# Fitting a helical minibinder to a FeoA-like domain

The target is a ferrous iron transporter FeoA-like domain-containing protein from Gammaproteobacteria. The sequence used here may be just one domain of it.

Target sequence: MSINGKTLASLKRGQKGVIAAVDASDPQVQRLMVLGLVEGAEVELAGCAIGGDPLEFRLFGTGISLRQEQARHFSVSAHEFGD

The binder is a minibinder of 94 residues, which starts as: SNPYSLNVLGLAENAKLIQSFLAKQGNDEELIDSLAQVLYYIREFKKKGIDDKEAIKKLKSAYDKLVKAAKEGKKEEFLAAAKEFKDIAKKAMQ

Co-folded model of the target and the binder:
């Protein structure tokens, strides 16, 4: 599924990724796509809940929580962080 | 092999507008399910690498109607456009 093995679950805090592919075989993943997690969408990992799961992402300036098992279905092209 | 032939749909560009529409409709299950089906068929169409130019043109037209219905807040038109999209995709994948 992932082009380089990276998914939304692979992002580090503050890192952004652009969704490159979605494994939509699971109906729950199809519903997450309804929320805007589609190819081309830029998603940032903002943090995680106590215990490390769920992961807290930003999408279109709003927060969305995904469990790591859900996040693995979204392949990403990670942004190069410059500064 | 078949790069994003349906990329002209602007999925990411329209996602925020469609989410706003769904929220204003109270996250109606019928609307959510219809959109989920559209997104499913977009994925299947791309996965099969279909380059049927006429089908792609019709799918874009149906998707544009879906986006327009969302912009105008019109539930019945949204459902009709989603059904049209689904029917075109199913036929093209036969």
């Amino acid at each position: 599924m992932s082009i380089n093995g990276k998914t939304l679950a692979s992002l580090k805090r503050g890192q952004k990724g652009v969704i490159a592919a979605v494994d939509a075989s699971d109906p729950q993943v199809q519903r997450l796509m309804v929320l805007g997690l589609v190819e081309g969408a830029e998603v940032e990992l903002a943090g995680c809940a106590i215990g490390g799961d769920p992961l807290e992402f930003r999408l279109f300036g709003t927060g969305i929580s995904l469990r790591q098992e859900q996040a693995r279905h979204f392949s990403v092209s990670a942004h190069e962080f410059g500064d | 092999s078949n790069p994003y032939s349906l990329n002209v749909l602007g999925l990411a560009e329209n996602a925020k507008l469609i989410q706003s529409f769904l929220a204003k409709q109270g996250n109606d299950e019928e609307l959510i399910d219809s959109l989920a089906q559209v997104l499913y068929y977009i994925r299947e169409f791309k996965k099969k690498g279909i380059d049927d130019k006429e089908a792609i043109k019709k799918l874009k037209s149906a998707y544009d109607k879906l986006v327009k219905a969302a912009k105008e807040g019109k539930k019945e038109e949204f459902l009709a456009a989603a059904k049209e999209f689904k029917d075109i995709a199913k036929k093209a994948m036969q």

The target site includes a helical stretch (Q30, R31, M33, V34, L35), strand residues (V22, G40, A41, L59, T62) and loop residues (A24, G36, V38, E39, F60). Every structure and every effect on binding described here comes from a structure prediction model's assessment of the interface, not from an experiment. Each candidate adds mutations to the working design, meaning the best design so far, and is compared with it.

## Helix 1 and the target's helix

The first candidate carries L22M, in binder helix 1. The starting design cannot be placed reliably on the target, so L22 has no contacts to describe. The candidate ranks about the same, and the starting design stays. M22 makes no consistent contact with the target, so exchanging these similarly sized hydrophobic residues probably offers no new anchor.

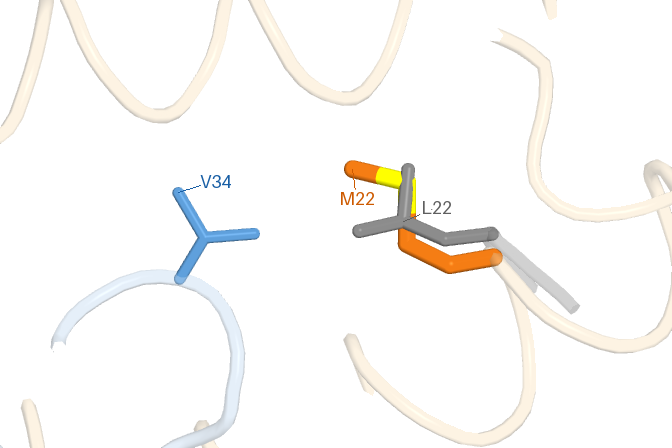
L22M is shown with the old side chain in gray, the new one in orange and target V34 in blue. In every panel, a dashed line is a polar contact in that particular model; a bond that most other predictions lack is treated as absent in the text.

Q19R/Y40K puts a positive charge on each of helices 1 and 2, again replacing residues with no defined contacts. Computed binding goes up sharply, and this becomes the working design. R19 rests against target L35 and hydrogen-bonds to its backbone, while K40 finds no lasting partner. Arginine is well suited to donating a hydrogen bond to a backbone carbonyl and may help fix the pose, but the mutations arrive together, so neither can take the credit alone.

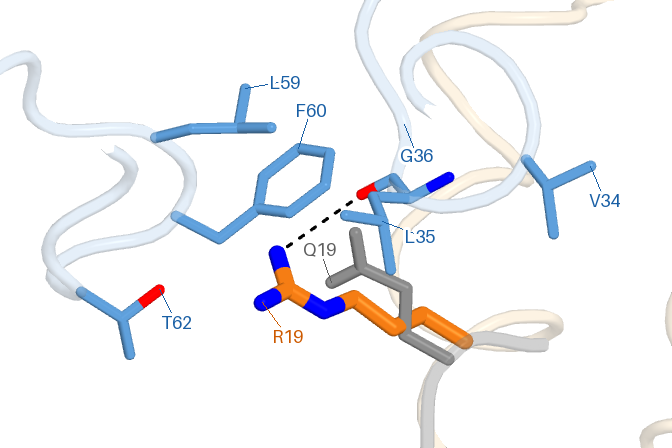
Q19R is shown with target V34, L35, G36, L59, F60 and T62.

## Around target R31 and E39

L11P/D33S replaces a helix 1 leucine that lies against target V38 and a helix 2 aspartate that forms a salt bridge with target R31. The candidate ranks far lower and has no dependable binding pose. Proline lacks the backbone NH used in helical hydrogen bonds, and serine cannot supply a negative charge, so either mutation could be responsible.

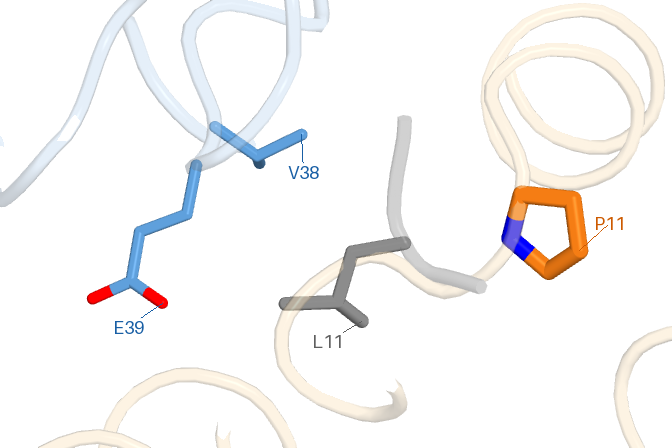
L11P is overlaid on the earlier design's pose, with target V38 and E39.

In Y4F/K46E, the loop residue Y4 has no regular target contact, whereas K46, on helix 2, forms a salt bridge with target E39. Predicted affinity decreases steeply, and the binder's placement becomes uncertain. Repulsion between the new glutamate and target E39 is a plausible cause, although the loss of the tyrosine hydroxyl is not examined separately.

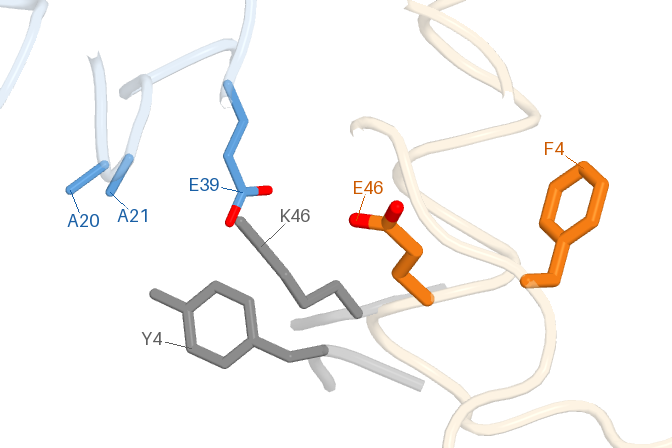
K46E and Y4F are shown with target A20, A21 and E39.

## The surface around target V34, L35 and F60

R19I/I32E changes the arginine bonded to the backbone of target L35, along with a helix 2 isoleucine that grazes target R31 and V34. The modelled interface deteriorates. Yet both new residues find partners: I19 lies against target L35, G36 and F60, and E32 pairs with the charge of target R31 while touching V34. These contacts may fail to make up for the lost hydrogen bond, or a glutamate beside a hydrophobic surface may carry its own cost.

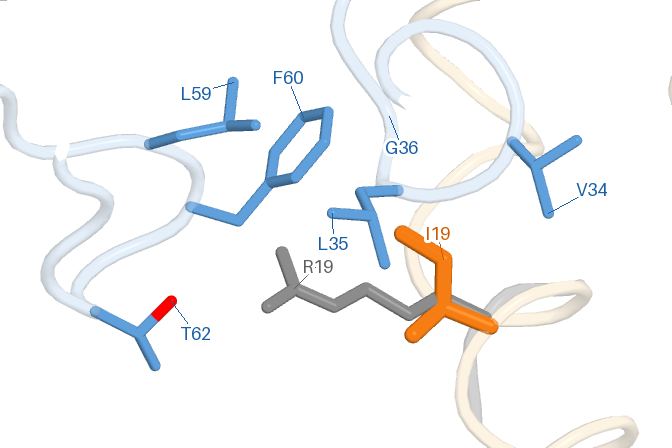
R19I appears with target V34, L35, G36, L59, F60 and T62.

L22V shortens a helix 1 side chain that only brushes target V34. This candidate is expected to be a weaker binder. V22 keeps no consistent target contact. The shorter reach may matter, as may valine's branching next to the backbone, which suits a helix less well than leucine does.

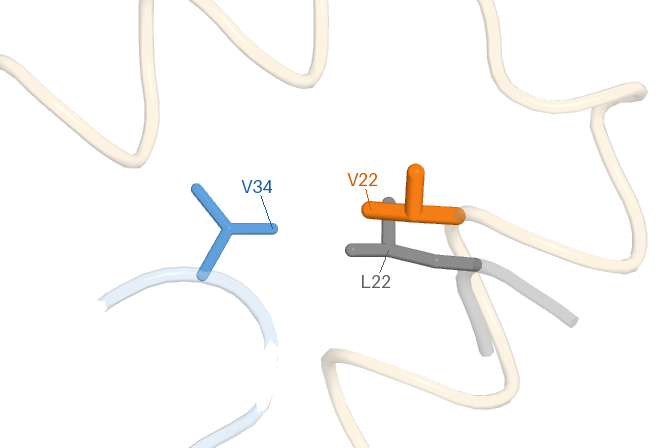
L22V is shown with target V34.

I32K places a positive charge where isoleucine lightly meets target R31 and V34. Computed binding goes down sharply, and no reliable pose remains. Lysine probably repels target R31 and is a poor partner for V34. Both candidates with a charge at position 32 rank lower, which is consistent with a preference for a nonpolar residue, though only this one isolates the position.

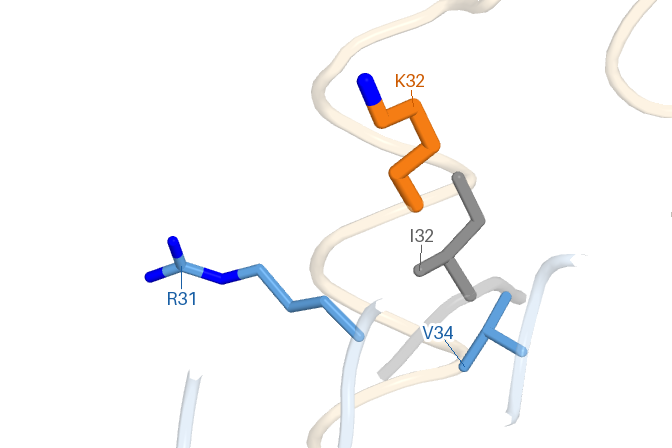
I32K is shown with target R31 and V34.

A15F puts an aromatic ring on helix 1, where alanine's methyl group sits against target F60. The candidate ranks far lower, with no well-defined position on the target. Aromatic rings can pack well together, but they need room. The likely explanation is that the helix passes too close to the target here to admit one.

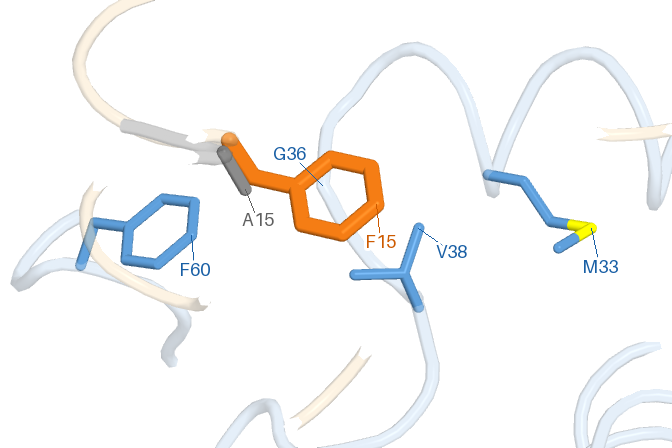
A15F is laid onto the earlier design's pose, with target M33, G36, V38 and F60.

R19K keeps the positive charge of the residue that touches target L35 and bonds to its backbone. Predicted affinity decreases. K19 still lies against target L35, but the hydrogen bond is gone. Isoleucine also lacks that bond, so the two results suggest that arginine's reach and guanidinium group provide something that charge or packing alone does not.

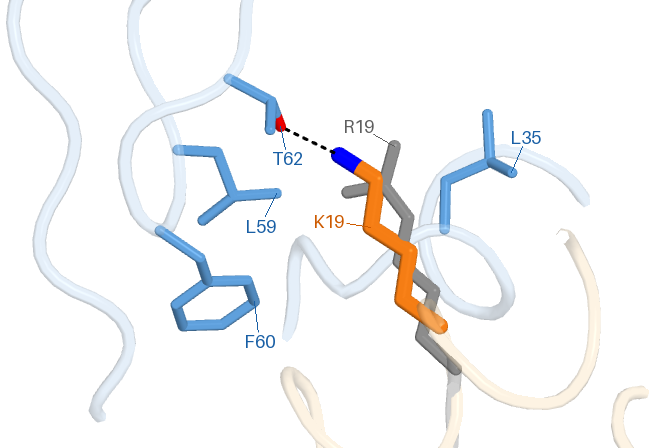
R19K appears with target L35, L59, F60 and T62.

## Both helices around target V38

L39P replaces a helix 2 leucine nestled against target M33, V34 and V38. The modelled interface deteriorates severely, and the binder can no longer be placed with confidence. Proline probably does double damage, distorting the helix while withdrawing a large side chain from this hydrophobic patch.

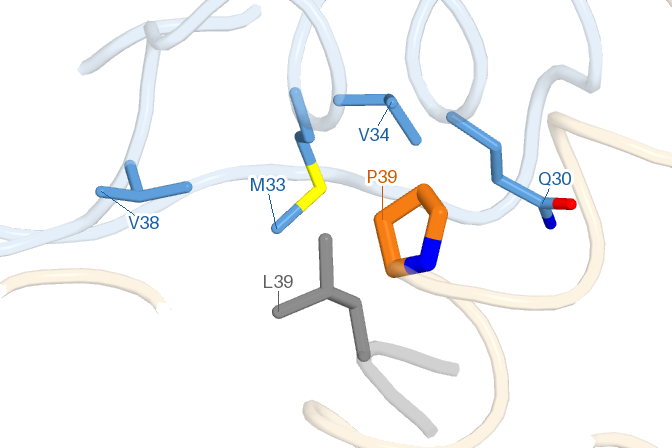
L39P is shown with target Q30, M33, V34 and V38.

E29Q/K46N substitutes neutral amides for two salt-bridging residues of helix 2: E29 pairs with target R31, and K46 with target E39. The candidate ranks lower. Neither Q29 nor N46 holds a contact with the target. Lost charge pairing is a reasonable explanation, but this comparison cannot divide the cost between the two positions.

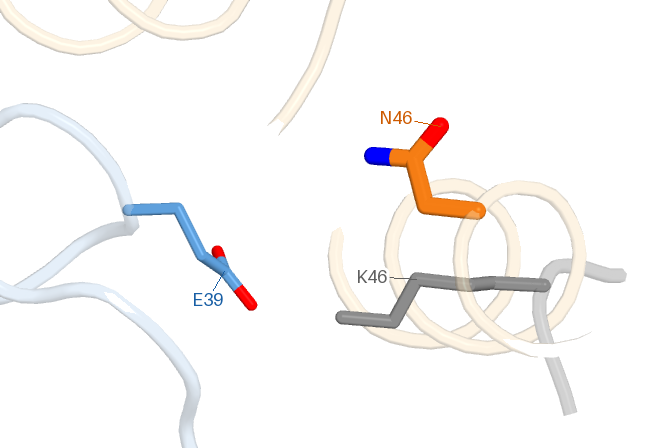
K46N is shown with target E39.

A12H enlarges a helix 1 alanine that fits against target G40 and A41. The result is expected to be a much weaker binder, and its pose is unresolved. Small residues on both sides allow backbones to approach closely, so a histidine ring probably wedges them apart, much as phenylalanine may at position 15.

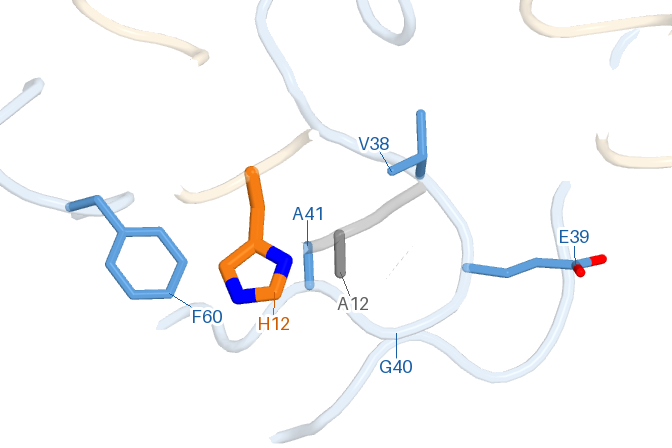
A12H appears with target V38, E39, G40, A41 and F60.

L39Y returns to the leucine that contacts target M33, V34 and V38. Predicted affinity increases, and the mutation joins Q19R/Y40K in the working design. Y39 covers the same target residues, and binder K40 now rests against target Q30. Unlike proline, tyrosine preserves helical hydrogen bonding, and its broad ring may fill the patch better than leucine does.

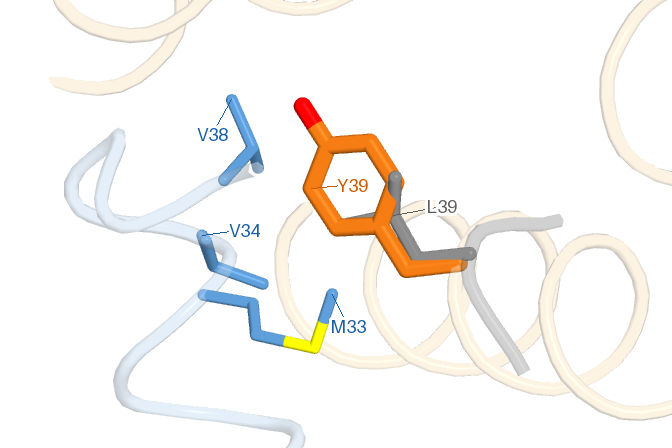
L39Y is shown with target M33, V34 and V38.

## Helix 2 beside target A24, E39 and Q30

R43A trims a long, charged helix 2 side chain that leans on target A24. Computed binding goes up substantially, and this mutation is carried forward too. A43 only skims target V22 and A24, while on helix 1, binder A12 regains contact with target A41. The contacts of A43 do not explain so large a gain. Removing bulk or charge may let the whole binder settle more closely.

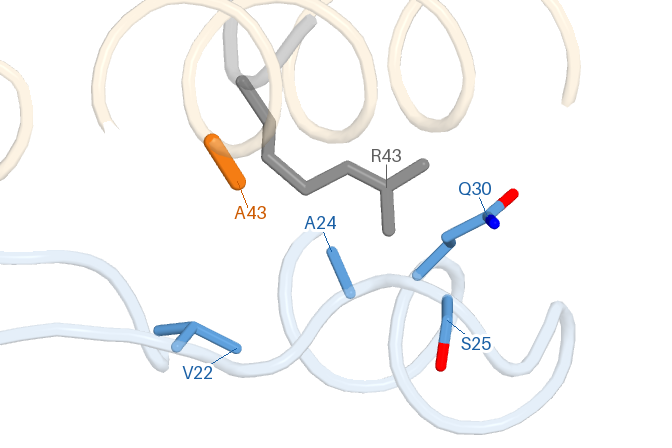
R43A appears with target V22, A24, S25 and Q30.

K46N, now on its own, replaces the lysine that forms a salt bridge with target E39. Predicted affinity is essentially unchanged, and the working design keeps K46. N46 makes only glancing contact with target E39, so the bridge appears dispensable here, perhaps because water competes for both charges. This raises suspicion of E29Q in the earlier pair, but the working design has since changed, so the question stays open.

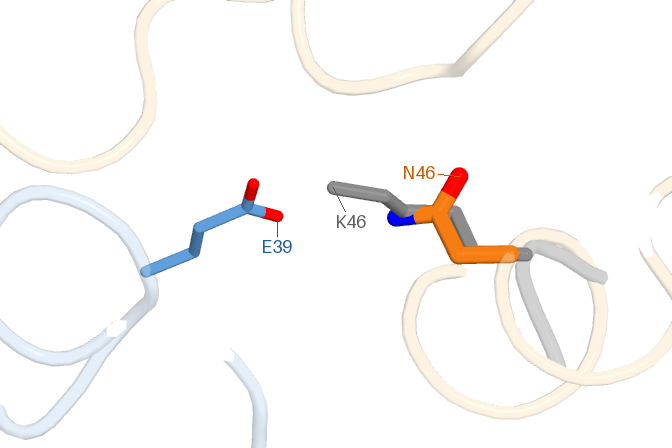
The single mutation K46N is shown with target E39.

K40I puts a branched hydrophobic residue in place of the lysine lying against target Q30. The candidate ranks lower and is not kept. I40 still touches target Q30, but binder A36 loses its contact with that residue. The stiffer side chain may alter how helix 2 sits, whereas flexible lysine can adapt to a polar neighbor.

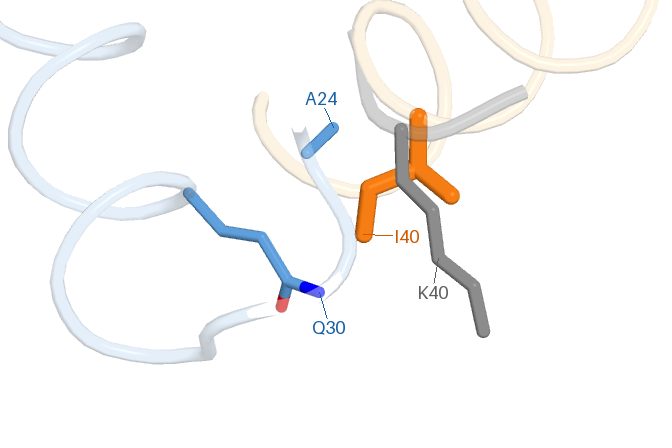
K40I is shown with target A24 and Q30.

## The interface as a whole

The best design overall is Q19R/L39Y/Y40K/R43A, which ranks far higher than the start and has a confidently predicted interface.

Its sequence is: SNPYSLNVLGLAENAKLIRSFLAKQGNDEELIDSLAQVYKYIAEFKKKGIDDKEAIKKLKSAYDKLVKAAKEGKKEEFLAAAKEFKDIAKKAMQ

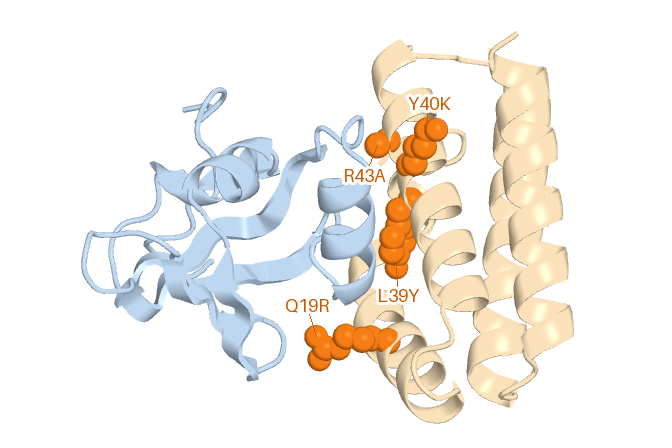
The final complex is shown with the target in pale blue, the binder in pale orange and the side chains that differ from the start as orange spheres.

The predictions favor two helices fitted closely against a largely hydrophobic site. On helix 1, they favor alanine at positions 12 and 15, facing target G40 and A41 and target F60 respectively, and arginine at 19 to reach the backbone of target L35. Binder L11 adds packing against target V38, and binder K16 against target F60, though neither is examined alone. Leucine is preferred to valine at 22.

On helix 2, the predictions favor tyrosine at 39 over target M33, V34 and V38, lysine over isoleucine at 40, and a small residue at 43. The nonpolar binder residues I32 and L35 meet target V34, and binder A36 meets target Q30. Binder D33 and K46 complement target R31 and E39, although a neutral residue is tolerated at 46.

The predictions argue against proline within the contacting helices, bulk at 12 and 15, arginine at 43, and charges that match a neighboring target charge.